The target was the archaeal 50S ribosomal protein L30e, a small component of the large ribosomal subunit. The site on it consisted of an exposed helix, the loop leading into that helix, and a neighbouring strand.

Target sequence: MSESKSKMTLLNQNLRVLVKTGKIVMGEKNVLRNLRTGQVKLLILAGNMPAAKKAEVLHQVSLQNRKVEVFSYPGSSIDLGNQAGRPHMVSAIAVEQAGDSKILDVVKEFS

The starting design was a minibinder of 70 residues in three helices: DEDEEFDEEDEKLYKIAKKYLKKLEDFKNGKESEISEPDIKFLKEFSEKDIKELKKFVKRFEKYLKKKKQ

This is the structural model for those sequences.
């Protein structure tokens, strides 16, 4: 309980810093396009992402010649959108550069 | 489910979903030797809810295909 709350708080804090200072792509279509042409290091997926879309995104990840870390955000696309400072749902975020955030380390320790 | 319209993107999704559903079933049944190492890593990202959703989507698309062939 308190462990999970602390981890969630740290995760969300780093998500906000990531969005402000990092190099990211948001949205399923944009993420799929970016996976083919960009240098994604981390893929963040909303917990309620439709399973067929998740399969499509992970299939694209499996085709990449470089390691892409995948993290299932333990909240909905509404929650992820709120943390990303957007007035709409966000189902996927592709991270190319963490900026000032520690997001790459935080997601590894979270699971 | 009503008379659904599926497009080319949905057909692409269907093929991927069906492939992953087969792999997920093999993984669940202990047939890991038939699944590549990179796929095993990603199969763990699918919850039981995700598997149910994949089955539902595949079933709906196959119903659509059967209806179109008639």
């Amino acid at each position: 309980m308190s462990e999970s709350k602390s981890k969630m708080t740290l995760l969300n804090q780093n998500l906000r810093v990531l969005v402000k200072t990092g190099k990211i792509v948001m949205g399923e279509k944009n993420v799929l396009r970016n996976l083919r042409t960009g240098q994604v290091k981390l893929l963040i997926l909303a917990g309620n992402m439709p399973a067929a879309k998740k399969a499509e995104v992970l299939h694209q990840v499996s085709l990449q010649n470089r390691k892409v870390e995948v993290f299932s955000y333990p909240g909905s696309s509404i929650d992820l959108g709120n943390q990303a400072g957007r007035p709409h749902m966000v189902s996927a975020i592709a991270v190319e550069q963490a900026g000032d955030s520690k997001i790459l380390d935080v997601v590894k320790e979270f699971s | 489910d009503e008379d659904e319209e599926f497009d080319e993107e949905d057909e692409k999704l269907y093929k991927i979903a069906k492939k992953y559903l087969k792999k997920l079933e093999d993984f669940k049944n202990g047939k890991e030797s038939e699944i590549s190492e990179p796929d095993i890593k990603f199969l763990k990202e699918f919850s039981e809810k995700d598997i149910k959703e994949l089955k539902k989507f595949v079933k709906r698309f196959e119903k659509y295909l059967k209806k179109k062939k008639q």

The target helix ran from A51 to S62, mixing nonpolar side chains (A52, A55, L58) with polar and charged ones (K54, E56, H59), while the strand offered E69, V70 and S72. The binder's first helix lay along E56 and H59, its second reached across L58 to the strand, and its third covered A51 and A52. All structures and binding effects here were computed, not measured. Each step made one or more mutations in the baseline, meaning the best design up to that point, and was compared with it.

As far as binding the target goes, the first step, F57V, was predicted to be detrimental. F57, on the binder's third helix, had rested against the target's A52, which valine only grazed. Alanine projects very little, so its partner probably had to supply the reach. A new salt bridge from binder K12 to target E56 did not compensate.

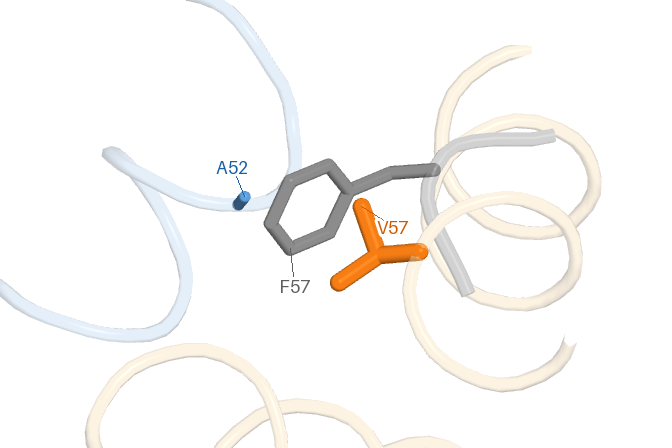
F57V beside target A52, with the old side chain in gray, the new one in orange and target residues in blue. Only one of the repeated predictions is pictured each time, with dashes for its possible hydrogen bonds; some don't hold up in repeat predictions, and the text doesn't count them.

The short version for Y20T+F46T: likely much worse binding. Y20, on the first helix, had leaned on the target's H59, and F46, in the loop after the second helix, had covered target K54, A55 and L58. With both rings replaced by small, polar threonines, no reliable complex emerged. Lost nonpolar surface was a plausible cause, but the blame could not be divided.

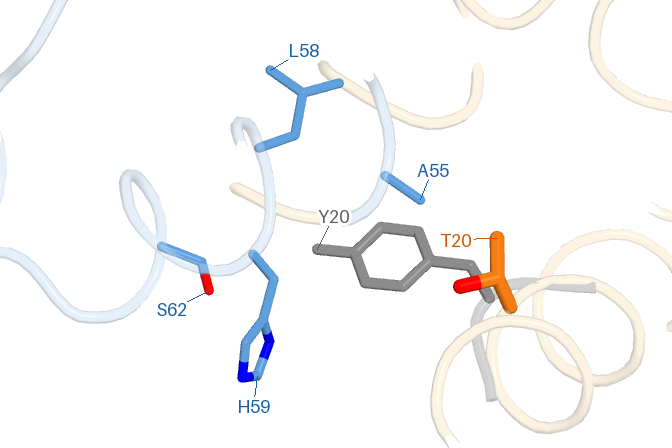
Y20T, overlaid on the baseline pose, with target A55, L58, H59 and S62.

Against the baseline, the I16M variant lost on predicted affinity. Methionine, on the first helix, met the same target residues as isoleucine (A55, E56 and H59), although binder E53 stopped packing against target A51. The local contacts did not explain the loss; perhaps the stiffer, branched isoleucine fitted more snugly.

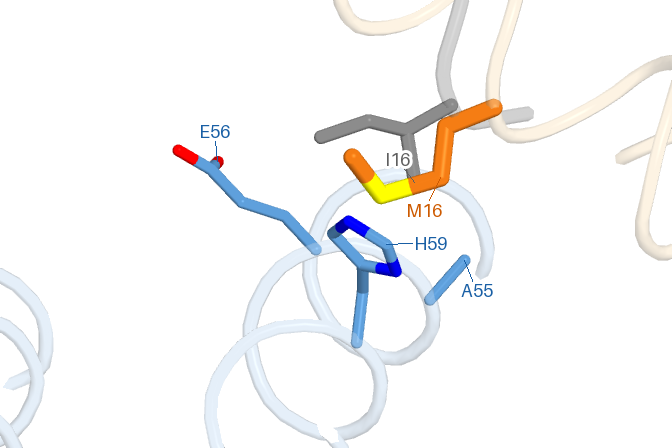
I16M with target A55, E56 and H59.

For binding, E45T was computed to be strongly detrimental, and the variant had no dependable placement on the target. From the second helix, E45 had lain across target L58 and V70 and hydrogen-bonded to S72, while also making a backbone hydrogen bond with K54. Threonine was probably too short to reach the strand, and it is less comfortable in a helix.

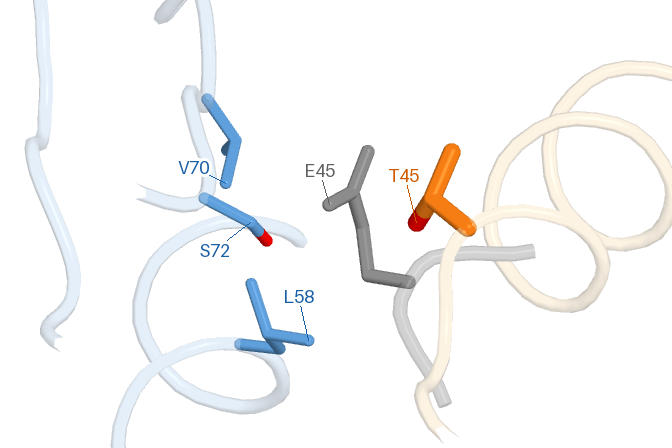
E45T, overlaid on the baseline pose, with target L58, V70 and S72.

In short, F42M+D50Y likely meant much worse binding. F42, on the second helix, had filled a patch formed by target L58, V61, S62 and V70. D50, on the third, had touched target A51 and made a salt bridge with K54. The pair traded a rigid ring for a flexible chain and a small acid for a bulky ring. No credible pose remained, and either change could have been responsible.

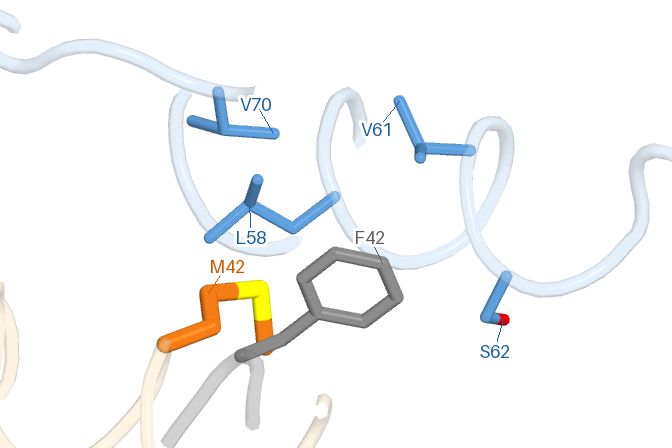
F42M, overlaid on the baseline pose, with target L58, V61, S62 and V70.

Next to the baseline, D50N fell behind on predicted affinity. Asparagine is about the size of aspartate but uncharged, and the salt bridge with target K54 became an ordinary hydrogen bond. Position 50 also lost its packing on target A51, and binder E53 lost its hydrogen bond to that residue's backbone. Gains from binder K12 to target E56 and binder Y20 to the H59 backbone were not enough, suggesting that the negative charge mattered.

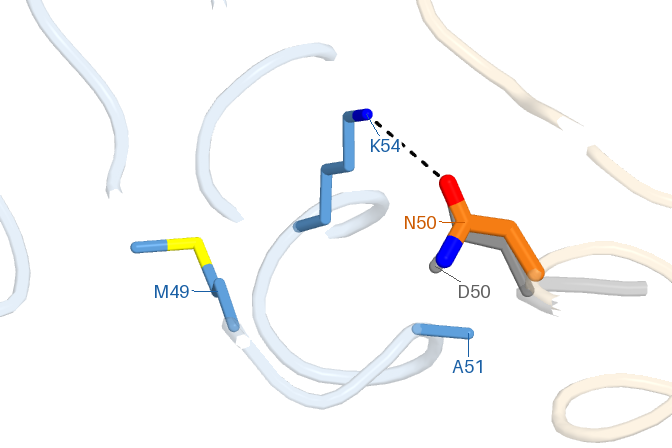
D50N with target M49, A51 and K54.

Where binding was concerned, F46V was predicted to be highly detrimental. Valine kept this loop position nonpolar, yet the complex could no longer be modelled convincingly. Greasiness alone therefore seemed insufficient: spanning target K54, A55 and L58 apparently took something as broad as the phenyl ring. That loss could also have accounted for the result with Y20T+F46T.

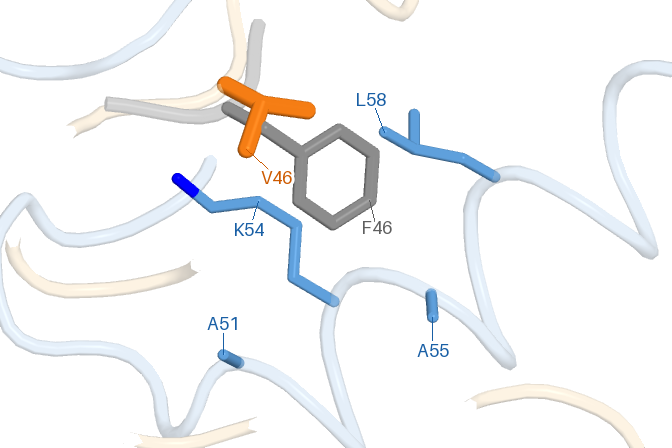
F46V, overlaid on the baseline pose, with target A51, K54, A55 and L58.

The verdict on L13M+I16L+Y20F: likely worse binding. These positions lined one face of the first helix, with L13 against target K53 and E56, I16 against A55, E56 and H59, and Y20 against H59. Each swap was conservative, but together they left the binder's position uncertain, so the contacts could not single out a cause.

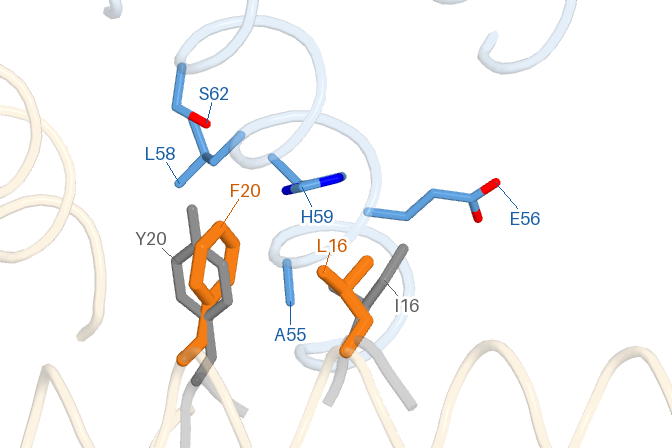
I16L and Y20F with target A55, E56, L58, H59 and S62.

Against the baseline, Y20F+I40L roughly tied on predicted affinity. Without its hydroxyl, the ring at position 20 kept target H59 and also settled against A55 and L58. Position 40, on the second helix, had no lasting contact with the target as either residue. Phenylalanine appeared to be tolerated, but the tie left the baseline unchanged.

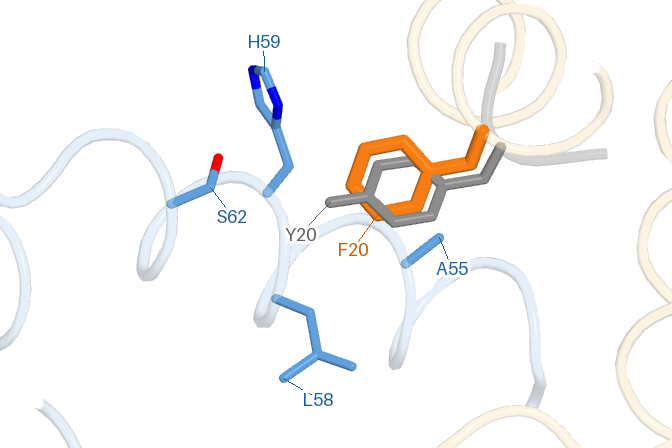
Y20F with target A55, L58, H59 and S62.

As far as modelled binding goes, K44S was neutral. Neither lysine nor serine engaged the target from this spot on the second helix. Elsewhere, binder Y20 gained a hydrogen bond to the target's H59 backbone while binder E45 lost its bond to S72. The mutation was not kept.

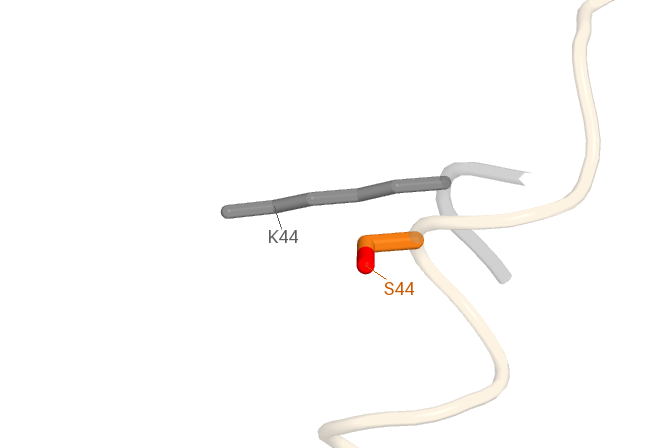
K44S, with no target residue near enough to be drawn.

The short version for E9Y: likely better binding. E9, early in the first helix, had placed a negative charge close to the target's E56. Tyrosine removed that clash of charges, lay against E56 and hydrogen-bonded to it, plausibly turning a repulsion into an attraction. The salt bridge from binder K12 to target E56 and the bond from binder Y20 to the H59 backbone also appeared. E9Y entered the baseline.

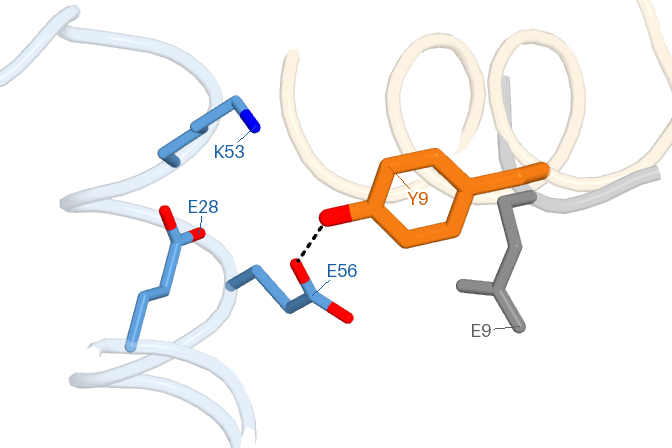
E9Y with target E28, K53 and E56.

Against this new baseline, Y20N+D50Y+F57R lost heavily on predicted affinity and gave no trustworthy pose. It removed the ring lying on target A55 and H59, the acid paired with K54, and the ring covering A52. Earlier single mutations at binder positions 50 and 57 had each been unfavorable, so several losses may have added up.

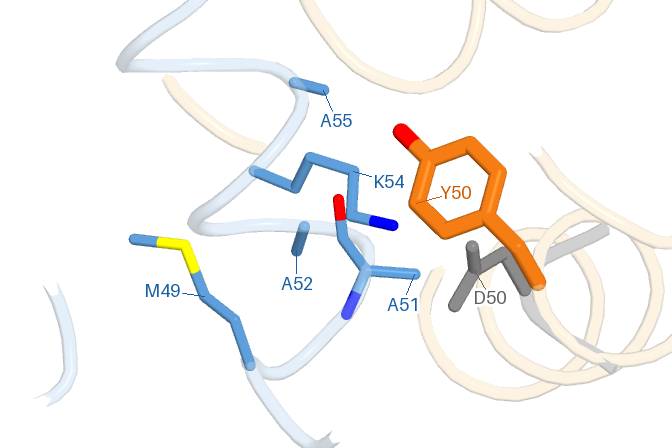
D50Y, overlaid on the baseline pose, with target M49, A51, A52, K54 and A55.

For binding the target, K12Y+L24Y+F42L was predicted to be beneficial. On the first helix, Y12 packed against target E56 in place of the lysine's salt bridge, while position 24 stayed out of steady contact. L42 kept target L58, V61 and S62 but let go of V70. Binder Y9 added a hydrogen bond to target K53, and binder Y20 added one to the L58 backbone. No mutation could be credited individually, and all three were carried forward.

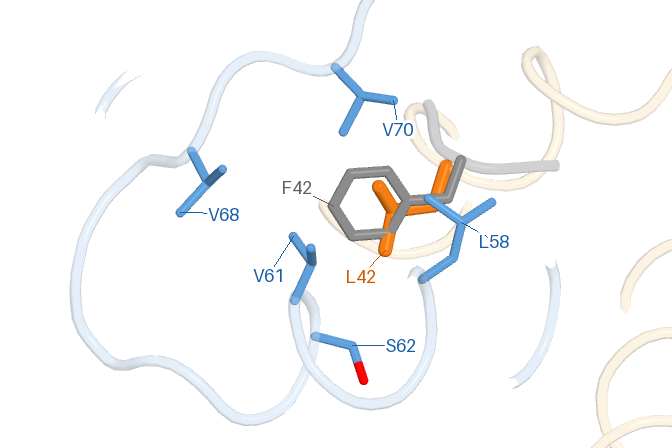
F42L with target L58, V61, S62, V68 and V70.

In brief, K69N likely meant no change in binding. This position, at the far end of the binder's third helix, made no sustained contact before or after, so its charge presumably mattered little to the interface. The baseline kept its lysine.

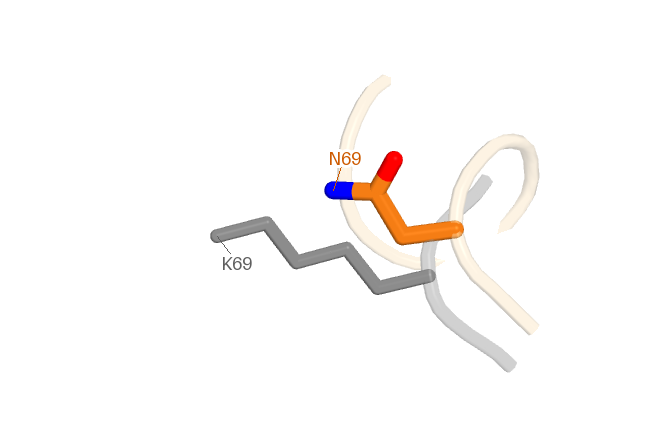
K69N, with no target residue within drawing range.

Compared with the baseline, Y20F won on predicted affinity. The tyrosine had been packing on target L58 and H59 and hydrogen-bonding to their backbones. Phenylalanine gave up those bonds, kept the packing and added A55, so nonpolar fit may have been worth more than the hydroxyl. The same mutation had only tied when paired with I40L in an earlier baseline, suggesting that its value depended on context. This time it was retained.

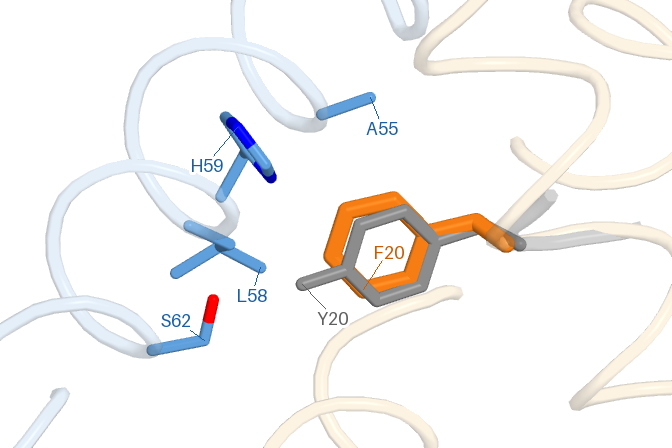
Y20F with target A55, L58, H59 and S62.

As for binding, K41Y was computed to be detrimental. K41, on the second helix, sat near the target's like-charged K67 but by now also formed a salt bridge with target E69. Tyrosine found no stable contact in exchange, so losing the bridge probably outweighed any relief from repulsion.

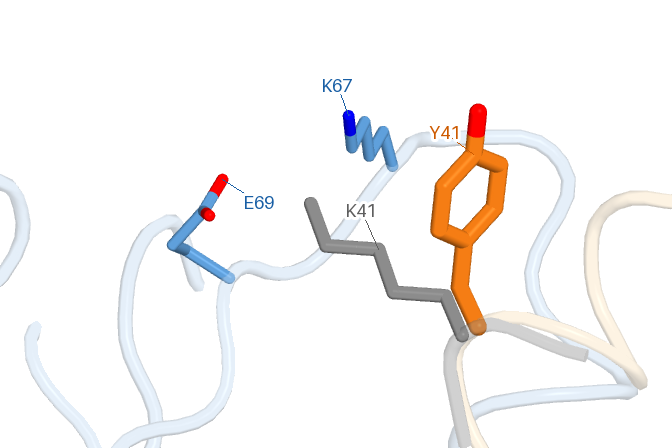
K41Y with target K67 and E69.

The short version for K41Y+E45K: likely better binding. Here Y41 packed against target V70 and hydrogen-bonded to its backbone. K45 preserved the glutamate's packing on V70 and its backbone hydrogen bond with target K54, while exchanging the bond to S72 for one to the V70 backbone. Lysine, unlike threonine, was long enough to reach the strand, and it may have helped the tyrosine settle there. E45K was never tried alone, so the gain belonged to the pair, which joined the baseline.

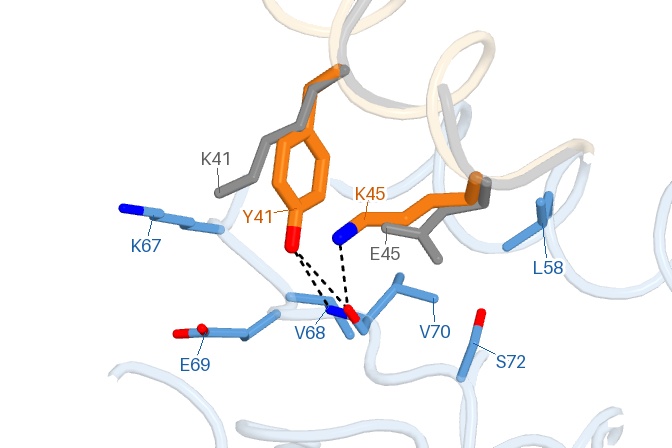
E45K and K41Y with target L58, K67, V68, E69, V70 and S72.

Against that baseline, L13W+F20L lost by a wide margin on predicted affinity. L13 had been resting on target E56, and F20 on A55, L58 and H59. The variant yielded no convincing complex. Tryptophan may have crowded the interface, or leucine may have covered too little of the target helix; this step could not distinguish the two.

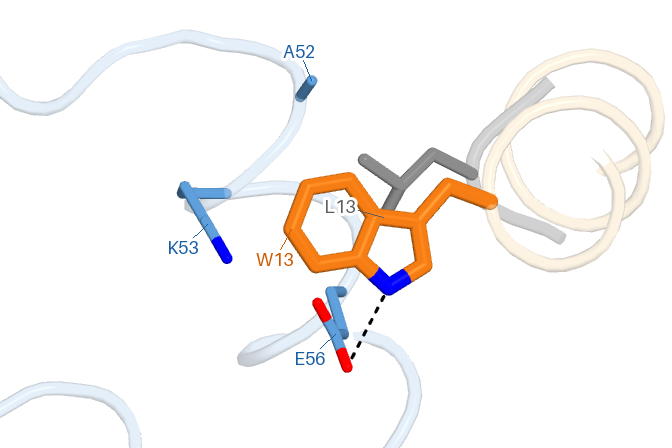
L13W with target A52, K53 and E56.

The best design overall was thus the one reached with K41Y+E45K. It carried E9Y+K12Y+Y20F+L24Y+K41Y+F42L+E45K, had a confidently modelled interface, and was predicted to bind far better than the starting design.

Final sequence: DEDEEFDEYDEYLYKIAKKFLKKYEDFKNGKESEISEPDIYLLKKFSEKDIKELKKFVKRFEKYLKKKKQ

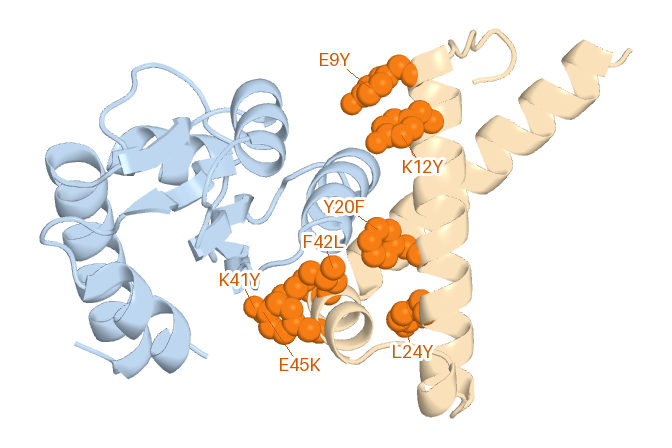
The final complex, with the target in pale blue, the binder in pale orange and side chains that differ from the start as orange spheres.

Taken together, the predictions favored broad, nonpolar coverage of the target's A55, L58 and H59, supplied by phenylalanines at binder positions 20 and 46 and isoleucine at 16. Around target E56 they favored tyrosine over an acid at binder position 9, alongside L13 and Y12, though the last was tested only in combination. At the start of the target helix they favored a negatively charged D50 facing K54 and a large F57 reaching A52, with binder E53 and L54 resting on A51. Toward the other end, binder L42 covered target V61 and S62, and the paired Y41 and K45 engaged both the side chain and backbone of target V70.

The predictions argued against shrinking binder positions 45, 46 or 57, neutralizing D50, putting methionine at 16, or introducing Y41 without K45. Every variant lacking an aromatic ring at position 20 also fared badly, although each carried other mutations. Changes away from the interface, at binder positions 44 and 69, made little predicted difference.